Shaping a minibinder against a response regulatory domain

The target is a response regulatory domain-containing protein from a Planctomycetaceae bacterium, and the sequence shown may be just one domain of it.

Target: MVTDLGDRDVSTIIVLERDSRFRGELEIEWLRTAGANRDDVVESAASVSELFGLSAGVRTGMLVVDLEMGQAEVLRLLERWDRNWPVVVIGPQETAGLEWPMRELGATAVLFEPVNPSRLVATCRRVLKQVSR

Starting binder, 85 residues: MTLEELAEEAKRVFGPEIIEFNRLYNELLRRSPKGYVTVEDIFADPPLKEWMKRYIKPLIEILAKEDAIEEEERRRGRRRGRRRR

Co-folded model of the target and the binder:
């Protein structure tokens, strides 16, 4: 009997970013680390509209949000986001003052550059485990 | 609008909010059985949570104006050497 791995074991990570700053390194490190599901998916969205399109129909997912998309745009996204998905925000160090507002709006974790791929993956796996129970 | 004008607007908008934050923080400290306040205490305190919710709206408005100034500069093709480096 062939066992189908099904969507419940597959995670989709959507990276909201203009310029592919994080998606590639995240994907490489994600698949390199122990415990990787090779069917996990890492996607980029270049706009909030594209993000909502890519997230439609996805059961197990999370967001990685590049604050360089626009500080107000990201805060507005956090206000609107109604999926039960973890959200990790990455921003430049000078935006550290935004951590509390972003956490209050529902960001699960906030990372300030420089962020190496190992730290990003560890954070993403941690927050996904918190949701999956 | 210039970044200098935006900074003056931010000062006007956030000055009263900082004063209110300090008041709410001191009330939390006064009723703290530990005699001190942690970050977790702040995040959990209903009056401070309500303050942060009120603070977020004007924060977004100020940040939106900053984003617009930066977007206009990007569209105009700013000359090399005029950024932070």
């Amino acid at each position: 009997m062939v066992t189908d791995l099904g969507d419940r074991d597959v995670s989709t990570i959507i990276v909201l970013e203009r310029d592919s700053r994080f998606r590639g390194e995240l994907e490489i490190e994600w698949l390199r680390t122990a415990g990787a599901n090779r069917d996990d998916v890492v996607e980029s969205a270049a706009s909030v509209s594209e993000l909502f399109g890519l997230s439609a129909g996805v059961r197990t997912g999370m967001l990685v949000v590049d604050l360089e998309m626009g500080q107000a745009e990201v805060l507005r996204l956090l206000e609107r986001w109604d999926r039960n998905w973890p959200v990790v925000v990455i921003g430049p160090q000078e935006t550290a003052g935004l951590e509390w507002p972003m956490r209050e709006l529902g960001a699960t974790a906030v990372l300030f550059e420089p962020v190496n791929p190992s730290r990003l993956v560890a954070t993403c796996r941690r927050v996904l485990k918190q949701v999956s129970r | 609008m210039t970044l200098e004008e935006l900074a003056e607007e931010a000062k006007r908008v956030f000055g009263p909010e900082i004063i209110e934050f300090n008041r709410l923080y001191n009330e939390l400290l006064r009723r703290s059985p530990k005699g001190y306040v942690t970050v977790e205490d702040i995040f959990a305190d209903p009056p401070l949570k309500e303050w942060m919710k009120r603070y977020i709206k004007p924060l977004i408005e100020i940040l939106a104006k900053e984003d617009a100034i930066e977007e206009e500069e990007r569209r105009r093709g700013r000359r090399r050497g005029r950024r932070r480096r």

The target's site comprises helical residues Q71, A72, E73, L75, R76, E79, L98, W100, P101, E104 and L105, plus loop residues R18 and G70. The binder meets it mainly with helix 3. All structures and effects of sequence changes here come from computational prediction, not measurement. Each mutant is built on the incumbent, the best design so far, and compared with it.

What do A64W and D67N do in binder helix 3?

Result: Predicted affinity decreases sharply, and the mutant cannot be placed reliably. A64 only grazes target A72 and R76, while D67 hydrogen-bonds to the backbone of target Q71 and A72. Added bulk, lost charge or both could be responsible.

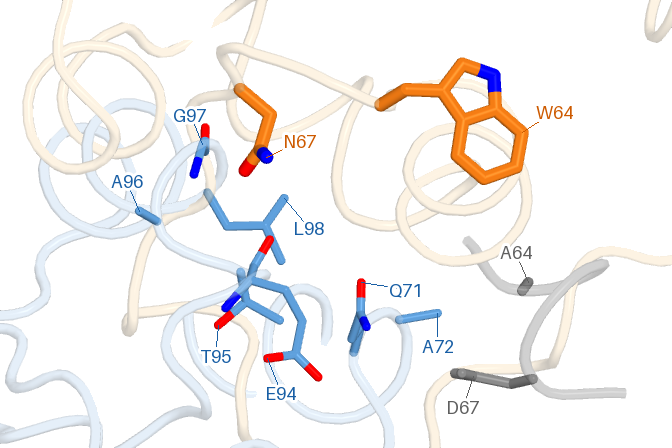
A64W and D67N overlaid on the earlier pose near target Q71, A72 and L98, with old side chains gray, new ones orange and target residues blue. Throughout, dashed lines are the polar contacts of just the one model drawn; the description keeps to bonds found in a majority of the models.

How does F43K, in helix 2, fare?

Result: Predicted affinity is essentially unchanged. Lysine lies against target W100 as phenylalanine does, and binder D67 adds contact with target Q71. The aromatic ring seems dispensable, but F43 stays.

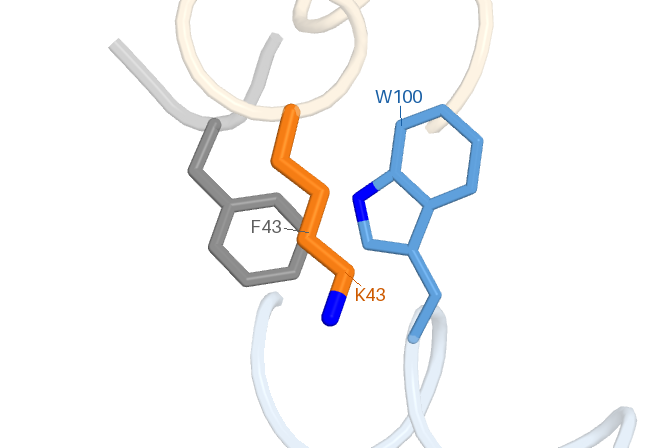
F43K beside target W100.

What follows from P58K in helix 3?

Result: The modelled interaction gets stronger, and this mutant becomes the incumbent. Neither residue consistently touches the target. Binder Y55 and I56 now meet target W100, F21 and I42 leave it, and M52 leaves target E104. Removing a proline may regularize the helix and reseat it.

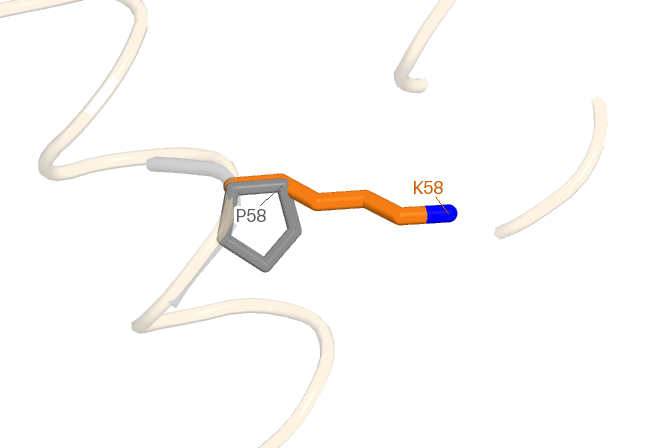
P58K, with no target residue close enough to draw.

What happens with I56V and L59F in helix 3?

Result: A large predicted loss follows, with no dependable pose. In the incumbent, I56 covers target W100, P101, E104 and L105, and L59 fits against target L75, L98 and P101. Shortening one and enlarging the other may spoil a close nonpolar fit, though their effects cannot be separated.

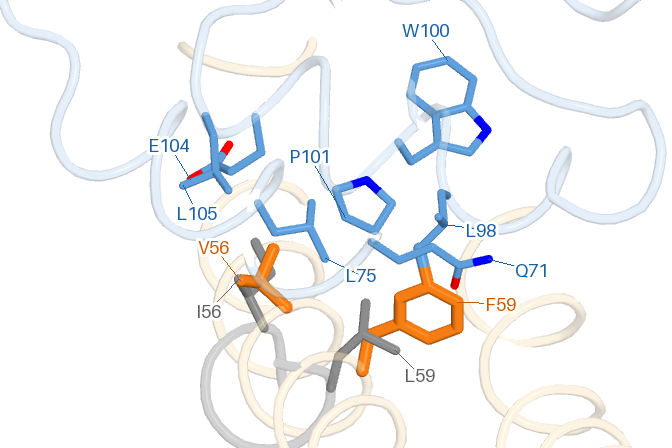
I56V and L59F among target L75, L98, W100, P101 and L105.

How does F43K fare alongside K58?

Result: The modelled interaction holds about steady, and the incumbent remains. Position 43 trades contact with target W100 for a brush with target E104. That glutamate loses its salt bridge to binder K49 but regains contact with binder M52.

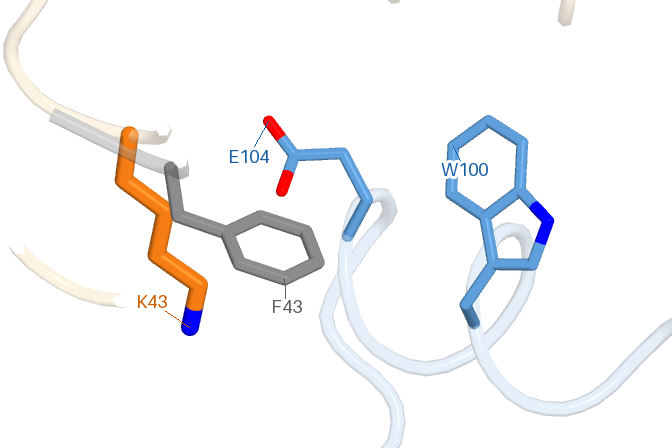
F43K near target W100 and E104.

What do I60L and E66M do in helix 3?

Result: The pair is expected to reduce affinity greatly. I60 rests against target L75 and R76, whereas leucine only skims target L75 and E79. Position 66 stays marginal, and binder Y55 and I56 leave target W100. Isoleucine's branching may matter, but neither change is isolated.

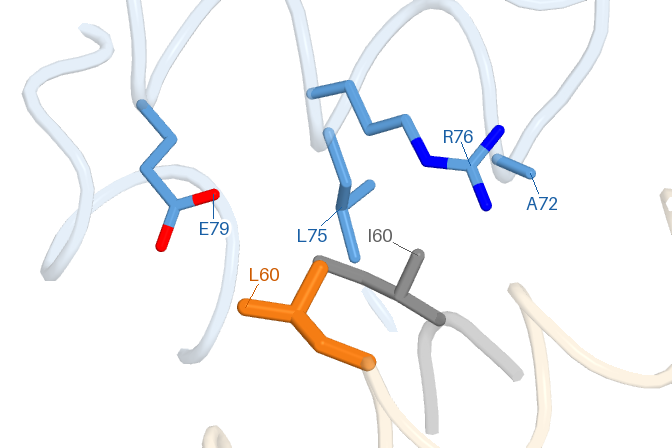
I60L facing target A72, L75, R76 and E79.

What does I60W do alone?

Result: The modelled interaction gets much weaker, and no convincing complex forms. Tryptophan is probably too bulky for the space isoleucine fills against target L75 and R76.

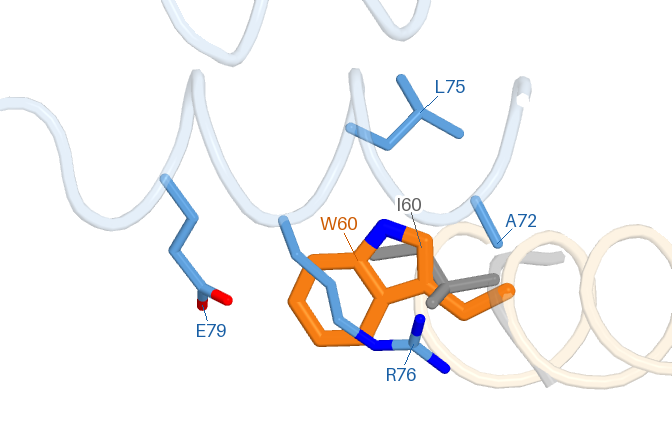
I60W facing target A72, L75, R76 and E79.

What is the effect of D67H?

Result: Predicted affinity decreases steeply. Aspartate touches target G70 and hydrogen-bonds to the backbone of target Q71 and A72, while histidine keeps no lasting contact. A small carboxylate likely suits the exposed backbone NH groups where this target helix begins.

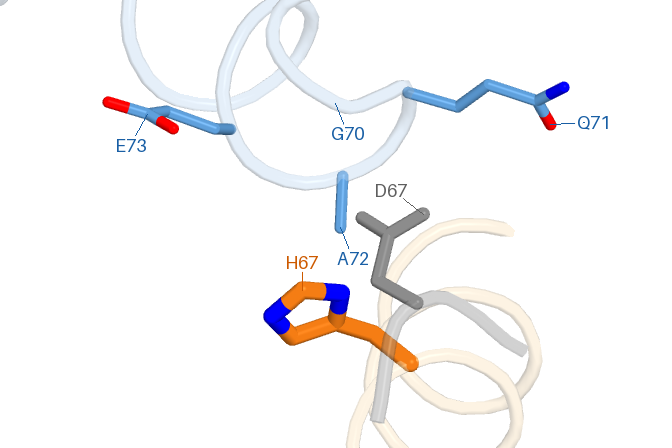
D67H by target G70, Q71, A72 and E73.

What comes of M52R in helix 3?

Result: This change is expected to enhance affinity, and it is carried forward. Arginine keeps methionine's contact with target W100 and adds packing and a salt bridge with target E104, replacing the bridge from binder K49. Its long stem and charged tip plausibly serve both neighbors at once.

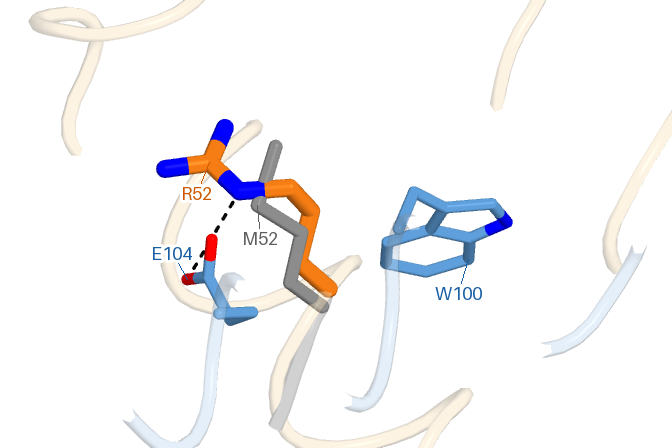
M52R beside target W100 and E104.

How do L3R in helix 1 and E66L in helix 3 fare together?

Result: They bring a predicted gain, and both join the incumbent. Position 3 stays off the interface, and position 66 still only brushes target Q71. Binder D67, however, now nestles against target A72 and adds a hydrogen bond to the backbone of target E73. The benefit may be indirect, and neither change can claim it alone.

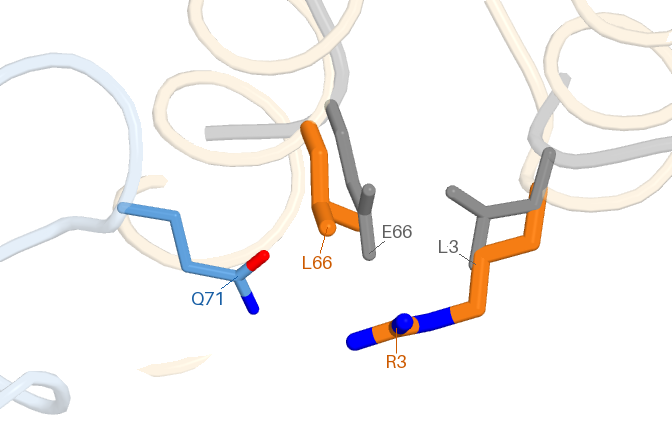
E66L and L3R, with target Q71.

What does L63F do in helix 3?

Result: Predicted affinity decreases greatly. Both side chains touch target Q71, A72 and L98, so the contacts do not explain the loss. The rigid ring may simply fit less well.

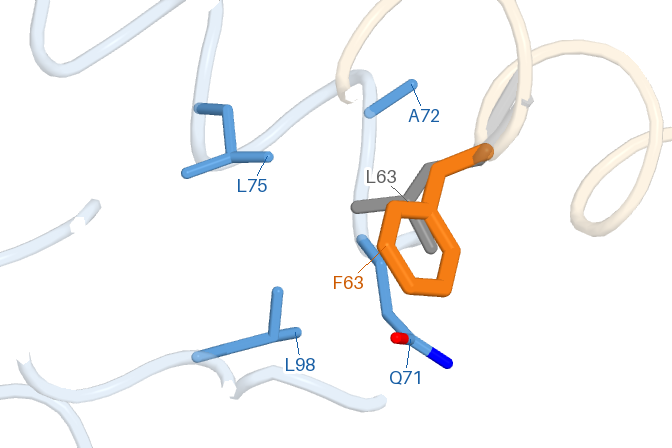
L63F among target Q71, A72, L75 and L98.

What happens with I60K and A64E?

Result: The modelled interaction gets far weaker, leaving the binder's placement uncertain. Charged residues replace the isoleucine against target L75 and R76 and the alanine at the edge of target A72 and R76. Burying either charge could be costly.

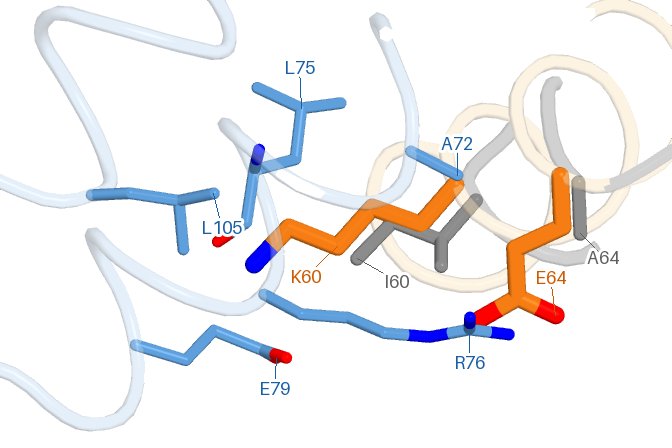
I60K and A64E overlaid on the earlier pose near target A72, L75, R76 and E79.

How does F43K fare in the present incumbent?

Result: There is no appreciable predicted change, so F43 is kept. Neither side chain now holds a contact with the target, which fits the indifference of this position.

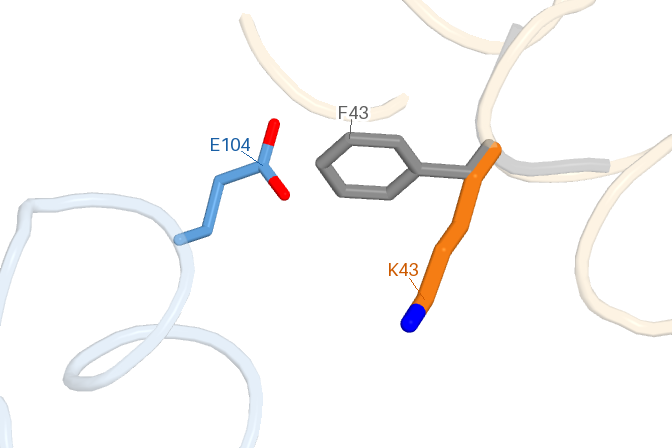
F43K with target E104.

What follows from R52I and L59A?

Result: These changes are expected to reduce affinity severely, and no reliable pose emerges. Isoleucine cannot make arginine's salt bridge to target E104, and alanine is probably too short to fill leucine's place against target L75, L98 and P101. Either could account for the loss.

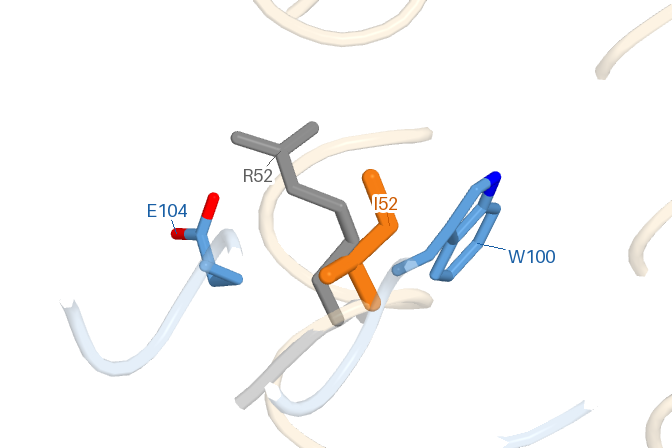
R52I beside target W100 and E104.

What does R52M do alone?

Result: Restoring methionine causes a large predicted loss. It touches target E104 but forms no salt bridge and leaves target W100. Binder Y55 and I56 also leave that tryptophan as F43 returns to it, and D67 loses its packing against target A72. Arginine appears to help seat the whole helix.

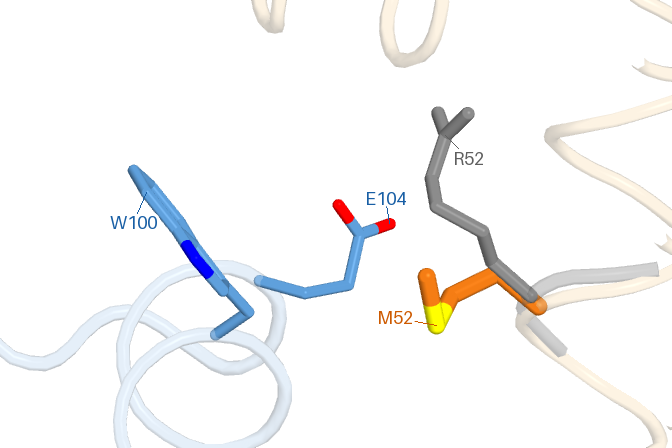
R52M beside target W100 and E104.

What do Y55L and L59Y do in helix 3?

Result: Predicted affinity decreases a great deal. Position 55 keeps its contact with target W100, but Y59 meets that tryptophan instead of target L75, L98 and P101, and binder D67 packs less against target A72. Vacating the nonpolar patch is a likely cause, though Y55L may contribute.

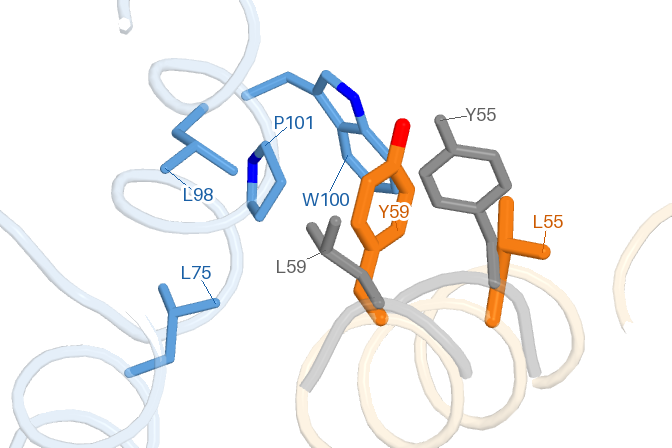
Y55L and L59Y among target L75, L98, W100 and P101.

How do I60Y and D67T fare?

Result: The predicted loss is large, and the mutant finds no trustworthy position. Tyrosine may crowd target L75 and R76, where isoleucine fits, and threonine lacks the carboxylate that bonds to the backbone of target Q71, A72 and E73. Their shares are unknown.

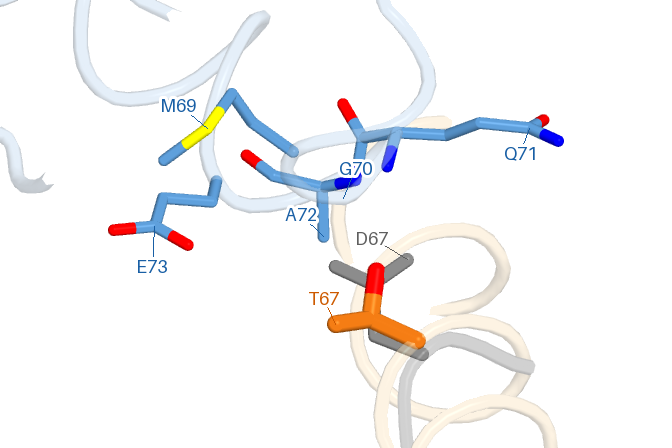
D67T overlaid on the earlier pose by target G70, Q71, A72 and E73.

What is the effect of N22E in helix 1?

Result: Predicted affinity stays much the same, and the change is not retained. Neither residue engages the target, so the new charge has no evident partner there.

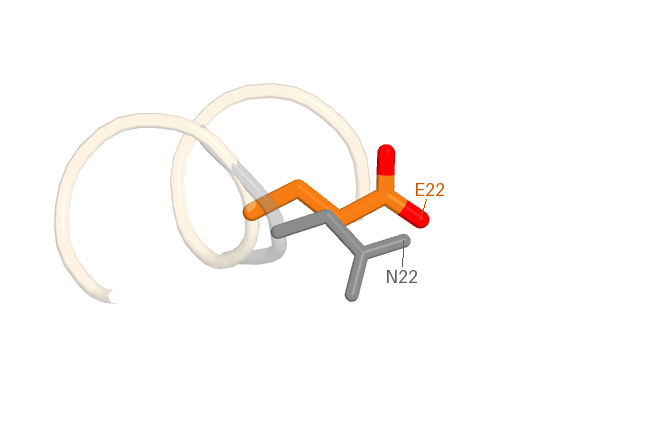
N22E, with no target residue close enough to draw.

What comes of L63Q and R74E in helix 3?

Result: The modelled interaction gets much weaker, with no settled pose. Binder R74 lies near target R18, so reversing its charge could in principle relieve repulsion. Any such benefit may be outweighed by putting polar glutamine where leucine meets target Q71, A72 and L98, but neither change is tested alone.

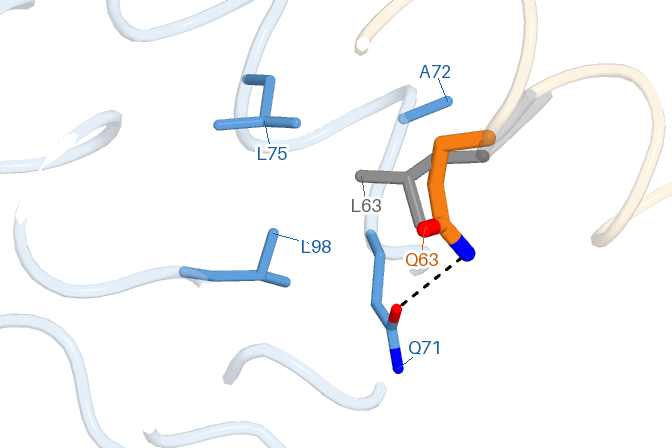
L63Q among target Q71, A72, L75 and L98.

The best design overall carries L3R, M52R, P58K and E66L. Its predicted affinity is far higher than that of the starting binder, and its interface is modelled with confidence.

Final binder: MTREELAEEAKRVFGPEIIEFNRLYNELLRRSPKGYVTVEDIFADPPLKEWRKRYIKKLIEILAKLDAIEEEERRRGRRRGRRRR

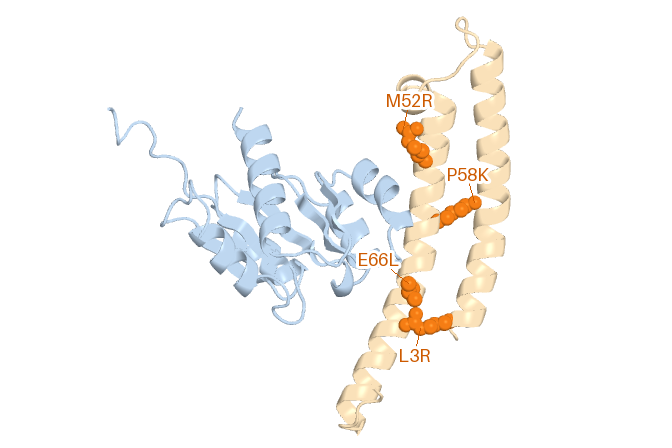
The final complex, with the target pale blue, the binder pale orange and side chains that differ from the start as orange spheres.

Against this target, the predictions favor a binder helix secured by polar contacts on either side of an aliphatic middle. On one side, binder R52 pairs with target E104 and joins W51, Y55 and I56 around target W100. On the other, binder D67 offers a small carboxylate to the backbone of target Q71, A72 and E73. Between them, binder I56, L59, I60 and L63 supply medium-sized, branched nonpolar side chains to the surface formed by target A72, L75, R76, L98, P101 and L105. Lysine is favored over proline at binder position 58, apparently for an indirect reason.

The predictions disfavor aromatic rings at binder positions 60 and 63, histidine at 67 and methionine at 52. Every mutant that alters 59 or 64, or makes the middle polar, also shows a large predicted loss, though always with a second change present. Binder positions 22 and 43 tolerate the substitutions tried, and whether removing the like-charge pairing of binder R74 and target R18 would help remains open.